Side-chain replacements in a nanobody against a GNAT family N-acetyltransferase

The target is a GNAT family N-acetyltransferase from Actinomycetes, possibly one domain of it: MEITRIRKGSTEDIPVILGLLDGAVDWLVSQGRTRQWGTQHWSQRPRAAEVVHRLVKAGDPWIAEIDGFPAGTLTLSEGPGDYIAPLDEPERYIHLLAADHRFTGRGVGSALLAHAAEETRRAGFSLLRVDCYAGDDGKLVAYYERSGFTRTEAFTYGEDRWPGQVLARRV

The starting binder is a nanobody (VHH): EVQLVESGGGLVQTGDSLRLSCAASGSDISTYAVAWFRQAPGKQRELVARVYRNGKIKYADFAKVRFTISRDTAKQTVYLQMSSLRPEDTAVYYCAVYIWYLDYWGQGTQVTVSS

Co-folded model of the target and the binder:
Amino acid sequence: MEITRIRKGSTEDIPVILGLLDGAVDWLVSQGRTRQWGTQHWSQRPRAAEVVHRLVKAGDPWIAEIDGFPAGTLTLSEGPGDYIAPLDEPERYIHLLAADHRFTGRGVGSALLAHAAEETRRAGFSLLRVDCYAGDDGKLVAYYERSGFTRTEAFTYGEDRWPGQVLARRV
Amino acid sequence: EVQLVESGGGLVQTGDSLRLSCAASGSDISTYAVAWFRQAPGKQRELVARVYRNGKIKYADFAKVRFTISRDTAKQTVYLQMSSLRPEDTAVYYCAVYIWYLDYWGQGTQVTVSS
């Protein structure tokens, strides 16, 4: 019922992480939500798989498990992707947050976000940030706000004007 | 699909000014971060300047005083204005655009500064 543990991952977990990302795409598509992450699996897109490798290798991946099954992931790093201006303040930044929707209602995402906040504080940082898709009536933005994040910079991205939102949490 | 073409390089003397241009096609670069990098022979490629979508600019320490990055969205062009050039500025200068976590690069333009 509850998360049995959240463990530090490594590059050996990239197949698990890609599986969770692929599953998130399938779930979004099943809900008619195709603008956030498109319709193609991350594992079938060499450039997307390369991005996962870069982020996991350079950062701190974390895996949430329920009864030994991978149920969700995120990766912490020292800043945003290059599409977001960095701050002068030292920070931690969330990438690749995904939860297996077969465990809906178990609080996997909330547990991962609470863990990220604790790891940020433990590492001596006071700022934790993330950016996310702001479409679909702001559902994902509201999700982060319920986890203690506050909106900062809104942005639009690319010619299709992908709506994005940066959020911050003091820890 | 985005393509970047640098121009404006050449052979100049110490103390000269030079303006590099990066013309983009295939995408609207006003919505992305764009940067100039340089690579001298035998050295690693290094950041010169970056302009973000929100207008924030970051310069390498060596560039802060002498170089200016700017963007002309109507022309889909990013510029690097270089002044007070020194022989140490001799390098191939590259334009890069960042679309999410993916980077796209031009072919580069050579700048050679003689004494």

Numbering is sequential along each chain and follows no antibody scheme. All structures and binding outcomes here are computational estimates, and none has been measured.

The site on the target includes a helical stretch with Arg47, Val51, Arg54 and Leu55, a loop from Gly81 to Pro86, the strand residue His95, and a strand and loop running from Glu153 to Trp162. At the start, the nanobody's CDR1 lies against target Tyr157 to Glu159, and CDR2 meets target Asp82 to Pro86. CDR3 reaches from the helix across target Tyr83 to Tyr157. Each variant is made from the best design so far, called the parent sequence, and is compared with it.

1. The first variant is p.Thr31Arg/p.Asn54Asp. Thr31 in CDR1 hydrogen bonds to the backbone of target Gly158, while Asn54 in CDR2 only grazes target Ala85 and Glu153. The variant is inferior by the score. It has no reliably predicted placement on the target. Arginine may be too long for the threonine's place, or aspartate may repel Glu153, but the two effects cannot be separated.

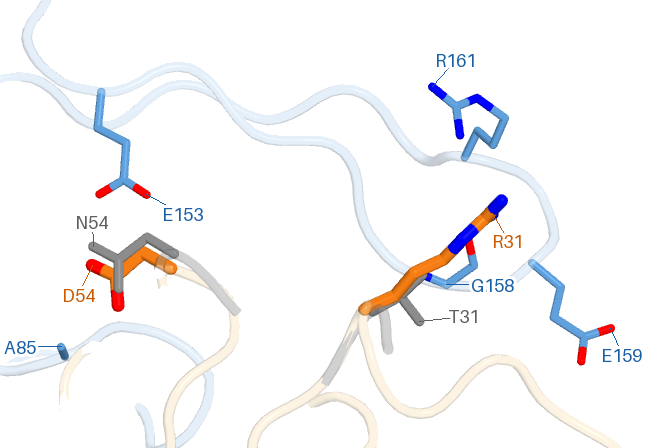
The p.Thr31Arg/p.Asn54Asp replacements, with old side chains in gray, new ones in orange, and target Ala85, Glu153, Gly158 and Glu159 in blue. Only one of the repeated predictions is pictured each time, with dashes for its possible hydrogen bonds; a bond that most other predictions lack is treated as absent in the text.

2. In p.Ala33Arg/p.Arg53Gln, both old residues make only slight contact: Ala33 in CDR1 with target Asp82, and Arg53 in CDR2 with target Thr156. By the score, this pair is inferior to the parent sequence, and its binding geometry is uncertain. A nearby acid does not guarantee that an arginine will fit, and position 33 may lack the room, although the glutamine could also contribute.

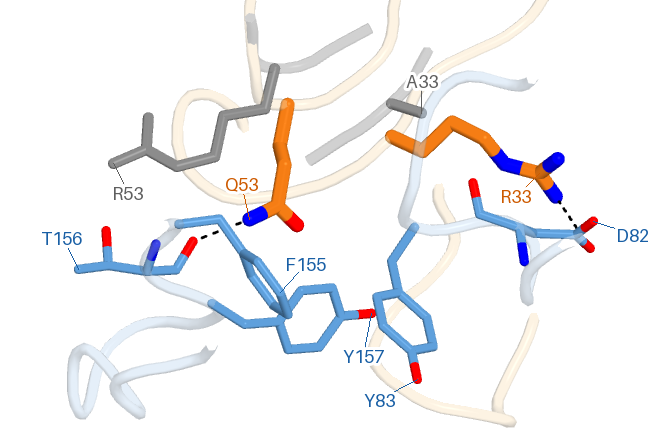
The p.Ala33Arg/p.Arg53Gln replacements beside target Asp82, Tyr83, Phe155, Thr156 and Tyr157.

3. The variant p.Ser27Asn/p.Asn54Leu alters the rim, where Ser27 in CDR1 brushes target Glu159 and Asn54 sits at the edge of target Ala85 and Glu153. It is inferior by the score. No dependable model of the complex emerges. Leucine may be a poor neighbour for the charged Glu153, but such faint starting contacts do not explain the result.

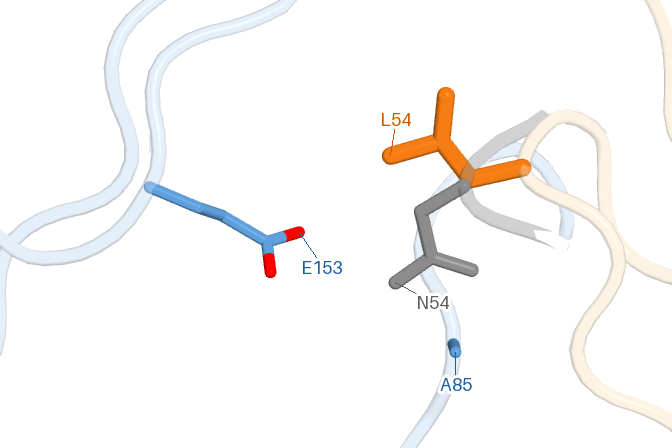
The p.Asn54Leu replacement near target Ala85 and Glu153.

4. The single replacement p.Tyr98Leu falls in CDR3. Tyr98 rests against target Asp82 and hydrogen bonds through its backbone to target Tyr157. Leucine is inferior by the score and leaves the nanobody's placement unresolved. Since leucine offers the same backbone groups, the loss probably comes from the side chain, whose branched, nonpolar shape may suit Asp82 less than a flat, polar ring.

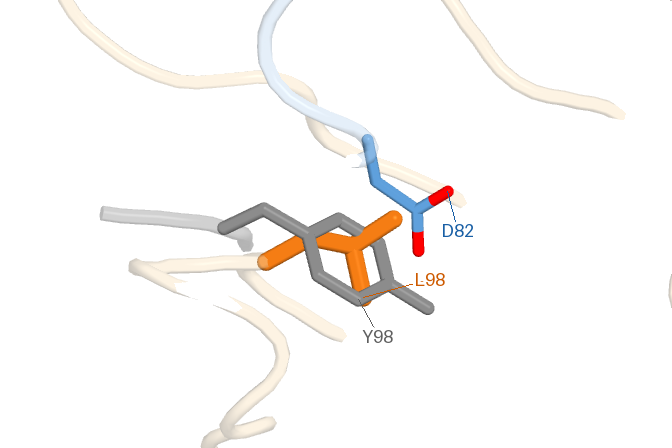
The p.Tyr98Leu replacement next to target Asp82.

5. Neighbouring CDR1 residues change in p.Tyr32Asn/p.Ala33Lys. Tyr32 lies against target Tyr157 and Gly158, and Ala33 just reaches target Asp82. The result is inferior by the score, with no trustworthy contacts to inspect. Asparagine would cover less surface than the tyrosine ring, and lysine may crowd the alanine's place, so either could be responsible.

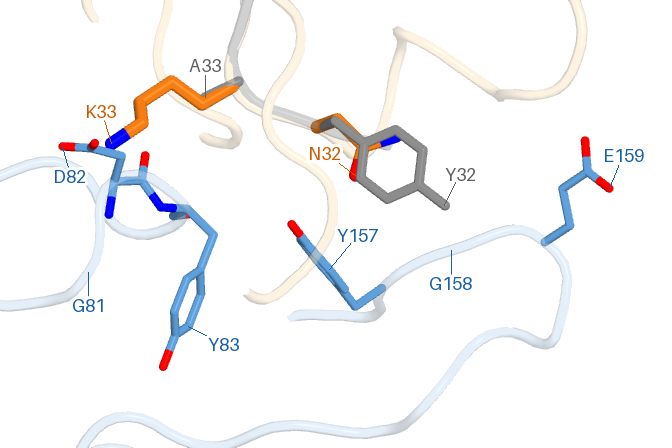
The p.Tyr32Asn/p.Ala33Lys variant laid onto the parent's pose, with target Asp82, Tyr83, Tyr157 and Gly158.

6. With p.Tyr101Phe, CDR3 loses a hydroxyl group. Tyr101 nestles among target Val51, Leu55, Gly81, Tyr83 and His95, and hydrogen bonds to Tyr83 and His95. The score places this variant as inferior, and its orientation on the target is in doubt. Because the ring is retained, the likely lesson is that this pocket needs the hydroxyl's hydrogen bonding as well as hydrophobic packing.

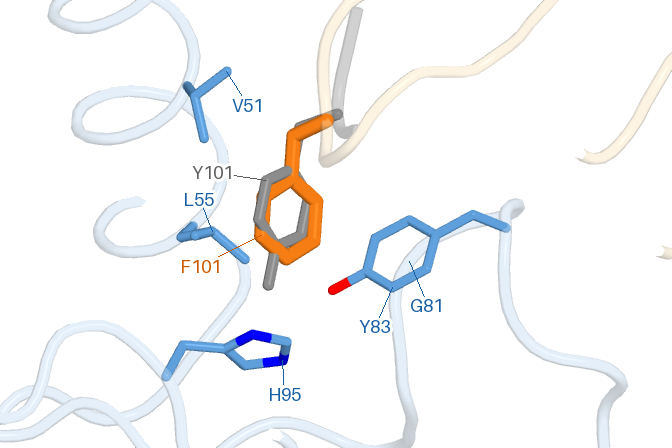
The p.Tyr101Phe replacement among target Val51, Leu55, Gly81, Tyr83 and His95.

7. The replacement p.Ile99Gly removes a CDR3 side chain that has only glancing contact with target Tyr157. It is inferior by the score, so the starting design remains the parent sequence. The complex cannot be modelled with confidence. Glycine makes a backbone more flexible, and isoleucine may help hold the loop in shape for its neighbours.

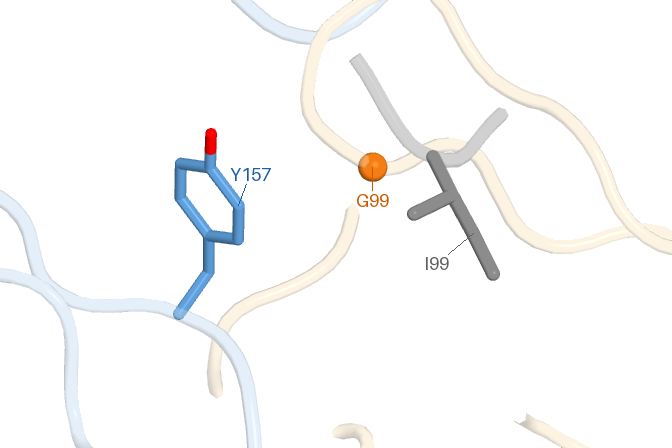
The p.Ile99Gly replacement near target Tyr157.

8. Two CDR3 positions change in p.Tyr98His/p.Leu102Phe. Tyr98 contacts target Asp82 and Tyr157, and Leu102 leans on target Arg47 and Val51. This variant is far superior by the score and becomes the parent sequence. His98 packs against target Asp82 and Tyr83, while Phe102 adds target Ala48 to the leucine's contacts. Binder Asp103 trades its salt bridge with target Arg54 for a backbone hydrogen bond to Arg47, and binder Trp100 shifts from target Trp162 to Trp42. A compact polar ring by the loop and a broader ring on the helix may both help, but neither can take the credit alone.

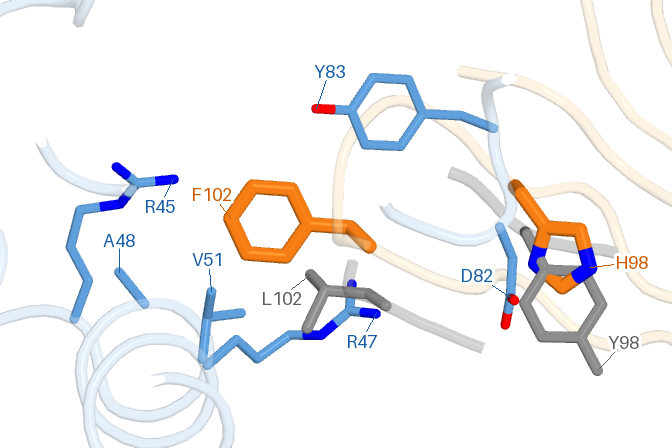
The p.Tyr98His/p.Leu102Phe replacements with target Arg47, Ala48, Val51, Asp82 and Tyr83.

9. The variant p.Tyr52Phe/p.Phe102Tyr removes one hydroxyl and adds another. Tyr52 in CDR2 covers target Ile84, Ala85 and Pro86, and Phe102 covers target Arg47, Ala48 and Val51. By the score it is far inferior. Both rings keep their partners, and Tyr102 even gains a hydrogen bond to target Arg45, so the contacts do not account for the drop.

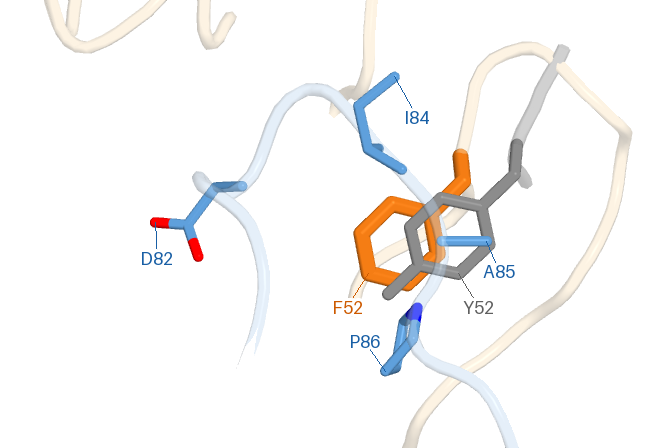
The p.Tyr52Phe replacement beside target Asp82, Ile84, Ala85 and Pro86.

10. Next comes p.Arg53Gly in CDR2. In the current parent sequence, Arg53 forms a salt bridge with target Glu153 and lies against Phe155. Glycine is superior by the score and is carried forward. It makes no steady contact itself, but binder Asn54 now packs against and hydrogen bonds to target Glu153, and binder Thr31 bonds to the backbone of target Thr156. Removing the long side chain may let these neighbours settle closer.

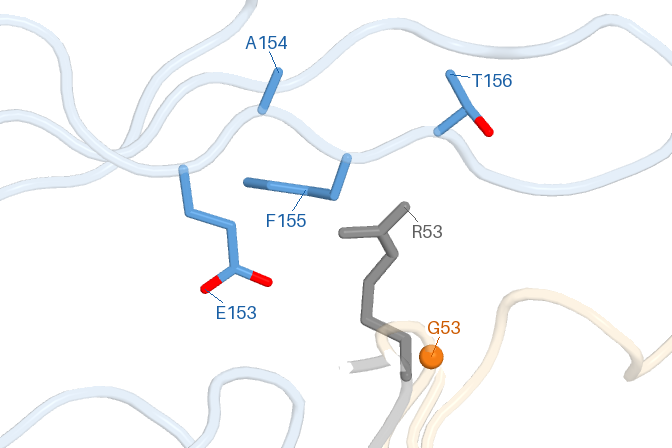
The p.Arg53Gly replacement with target Glu153, Ala154, Phe155 and Thr156.

11. The pair p.Thr31Ile/p.Tyr101Phe spans CDR1 and CDR3. Thr31 hydrogen bonds to the target backbone at Thr156 and Gly158, while Tyr101 fills its pocket and bonds to target His95. The variant is far inferior by the score, and no credible arrangement of the complex is found. Both replacements remove a bonding hydroxyl. Phe101 is already unfavourable alone in variant 6, while the isoleucine's share is unknown.

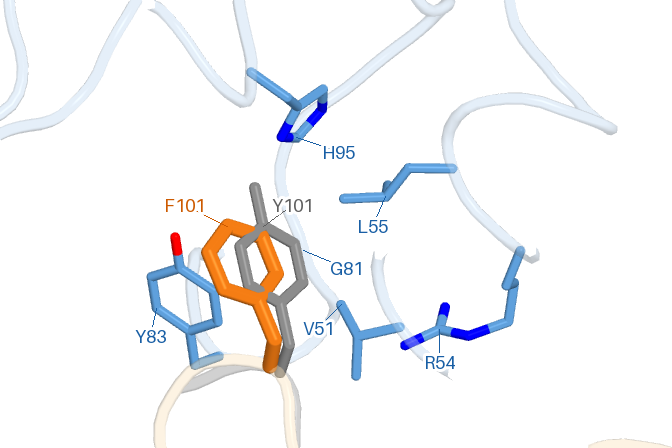
The p.Tyr101Phe replacement surrounded by target Val51, Arg54, Leu55, Tyr83 and His95.

12. In p.His98Phe, the CDR3 residue being replaced packs against target Asp82 and Tyr83. Phenylalanine is inferior by the score. It keeps the contact with Asp82 but not with Tyr83, and binder Asn54 stops packing against target Glu153. As with leucine earlier, a wholly nonpolar side chain seems less suited to this spot beside an acid.

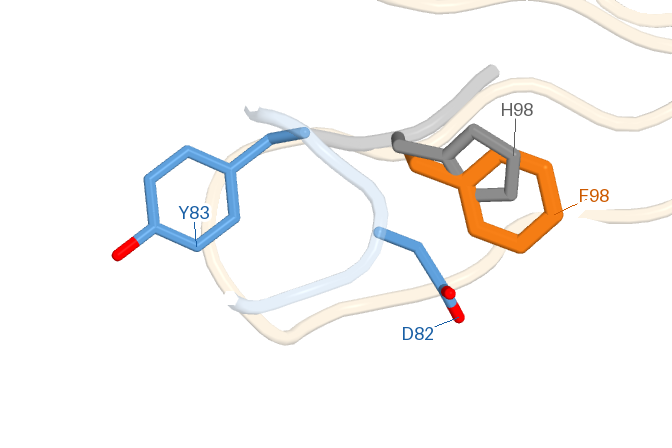
The p.His98Phe replacement next to target Asp82 and Tyr83.

13. The variant p.Gly53His/p.Trp100Phe enlarges one residue and shrinks another. Gly53 has no lasting target contact, while Trp100 in CDR3 touches target Trp42 and Tyr83 and hydrogen bonds to the latter. Superior by the score, it becomes the parent sequence. His53 meets target Tyr157, and Phe100 sits against target Tyr83, Tyr157 and Trp162. Binder Ser27 and Asp28 gain hydrogen bonds to target Glu159, while the Thr31 side chain gives up its bonds to target Thr156 and Gly158. Better aromatic packing around Tyr157 is a plausible reason, though neither replacement is tested alone.

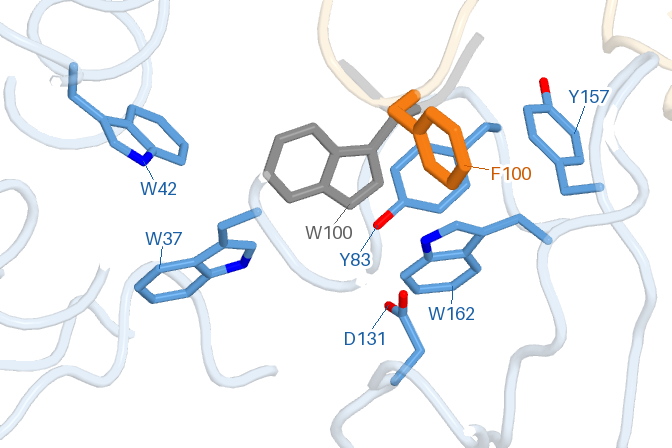
The p.Trp100Phe replacement among target Trp42, Tyr83, Tyr157 and Trp162.

14. At the end of CDR3, p.Asp103Thr/p.Tyr104Arg alters the charge. Asp103 bonds through its backbone to target Arg47 and lies near the similarly charged Asp82, while Tyr104 rests on Arg47. The variant is about level by the score, and the parent sequence stays. Thr103 has no steady contact, Arg104 brings its positive charge close to target Arg47, and binder His98 loses target Tyr83. Relief of one repulsion may be offset by the new one.

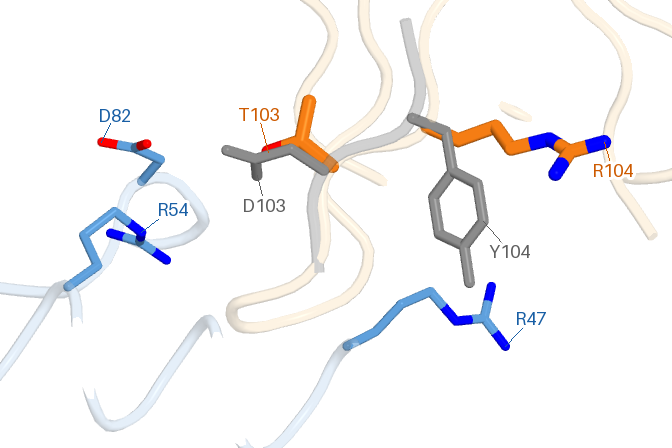
The p.Asp103Thr/p.Tyr104Arg replacements with target Arg47, Arg54 and Asp82.

15. The replacement p.Tyr52Asp changes the CDR2 residue that now spans target Tyr83, Ile84, Ala85 and Pro86. It proves far inferior by the score, and the prediction settles on no reliable binding mode. A short acid probably cannot cover this largely nonpolar stretch, and it may also be repelled by target Asp82.

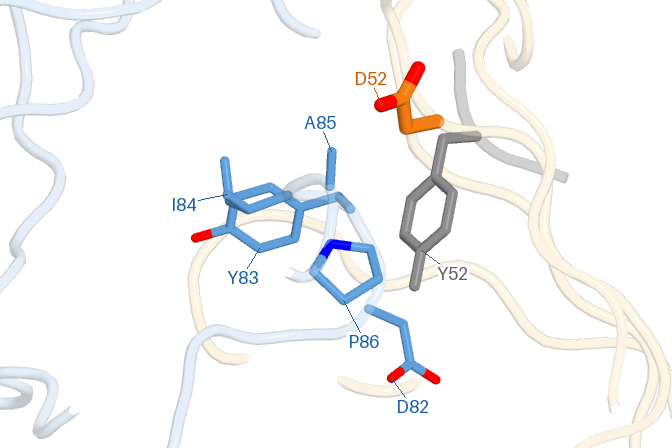
The p.Tyr52Asp replacement against the target loop from Asp82 to Pro86.

16. In p.Tyr104Asp, an acid replaces the CDR3 ring that rests on target Arg47. The two designs are comparable by the score, so the parent sequence is kept. Asp104 forms a salt bridge with Arg47. Binder Glu1 and Ala33 gain contact with target Arg47 and Tyr83 respectively, while binder Lys58 leaves target Pro86. A salt bridge at the rim may do little more than repay the lost packing and displaced water.

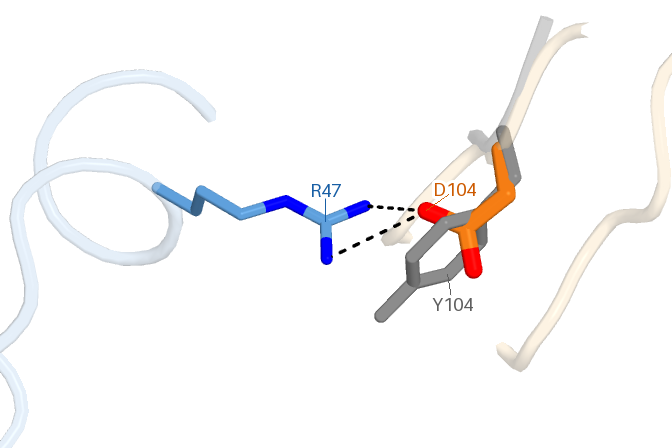
The p.Tyr104Asp replacement beside target Arg47.

The best design overall is variant 13, which differs from the start by p.Arg53His/p.Tyr98His/p.Trp100Phe/p.Leu102Phe. It is far superior to the starting design by the score, and its interface is predicted with confidence.

Its sequence is: EVQLVESGGGLVQTGDSLRLSCAASGSDISTYAVAWFRQAPGKQRELVARVYHNGKIKYADFAKVRFTISRDTAKQTVYLQMSSLRPEDTAVYYCAVHIFYFDYWGQGTQVTVSS

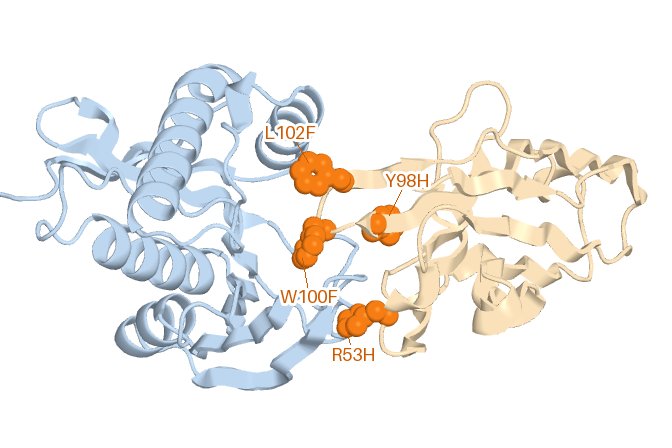
The whole final complex, with the target in pale blue, the binder in pale orange, and side chains that differ from the start as orange spheres.

For this target, the predictions favor a ring-rich CDR3 with polar groups in particular places. Binder position 101 does best as tyrosine, with its hydroxyl toward target His95, and position 98 as a polar ring such as histidine beside target Asp82 and Tyr83. Phenylalanine fits at 100 among the target's aromatic residues and at 102 on its helix, although each arrives together with another replacement.

In CDR2, the favored design keeps Tyr52 across the target loop and Arg50, which is never varied, in a salt bridge with target Asp82. Position 53 appears to prefer something shorter than arginine. In CDR1, Thr31 and Tyr32 lie along target Tyr157 to Glu159. The charge changes tried at binder positions 103 and 104 make little difference.

The predictions disfavor removing the hydroxyl from binder Tyr101, placing a wholly nonpolar residue at 98, glycine at 99 or an acid at 52. With less certainty, because the evidence comes from paired replacements, they also disfavor long basic residues at 33 and bulkier residues at 31. An added hydrogen bond or salt bridge does not by itself ensure stronger predicted binding.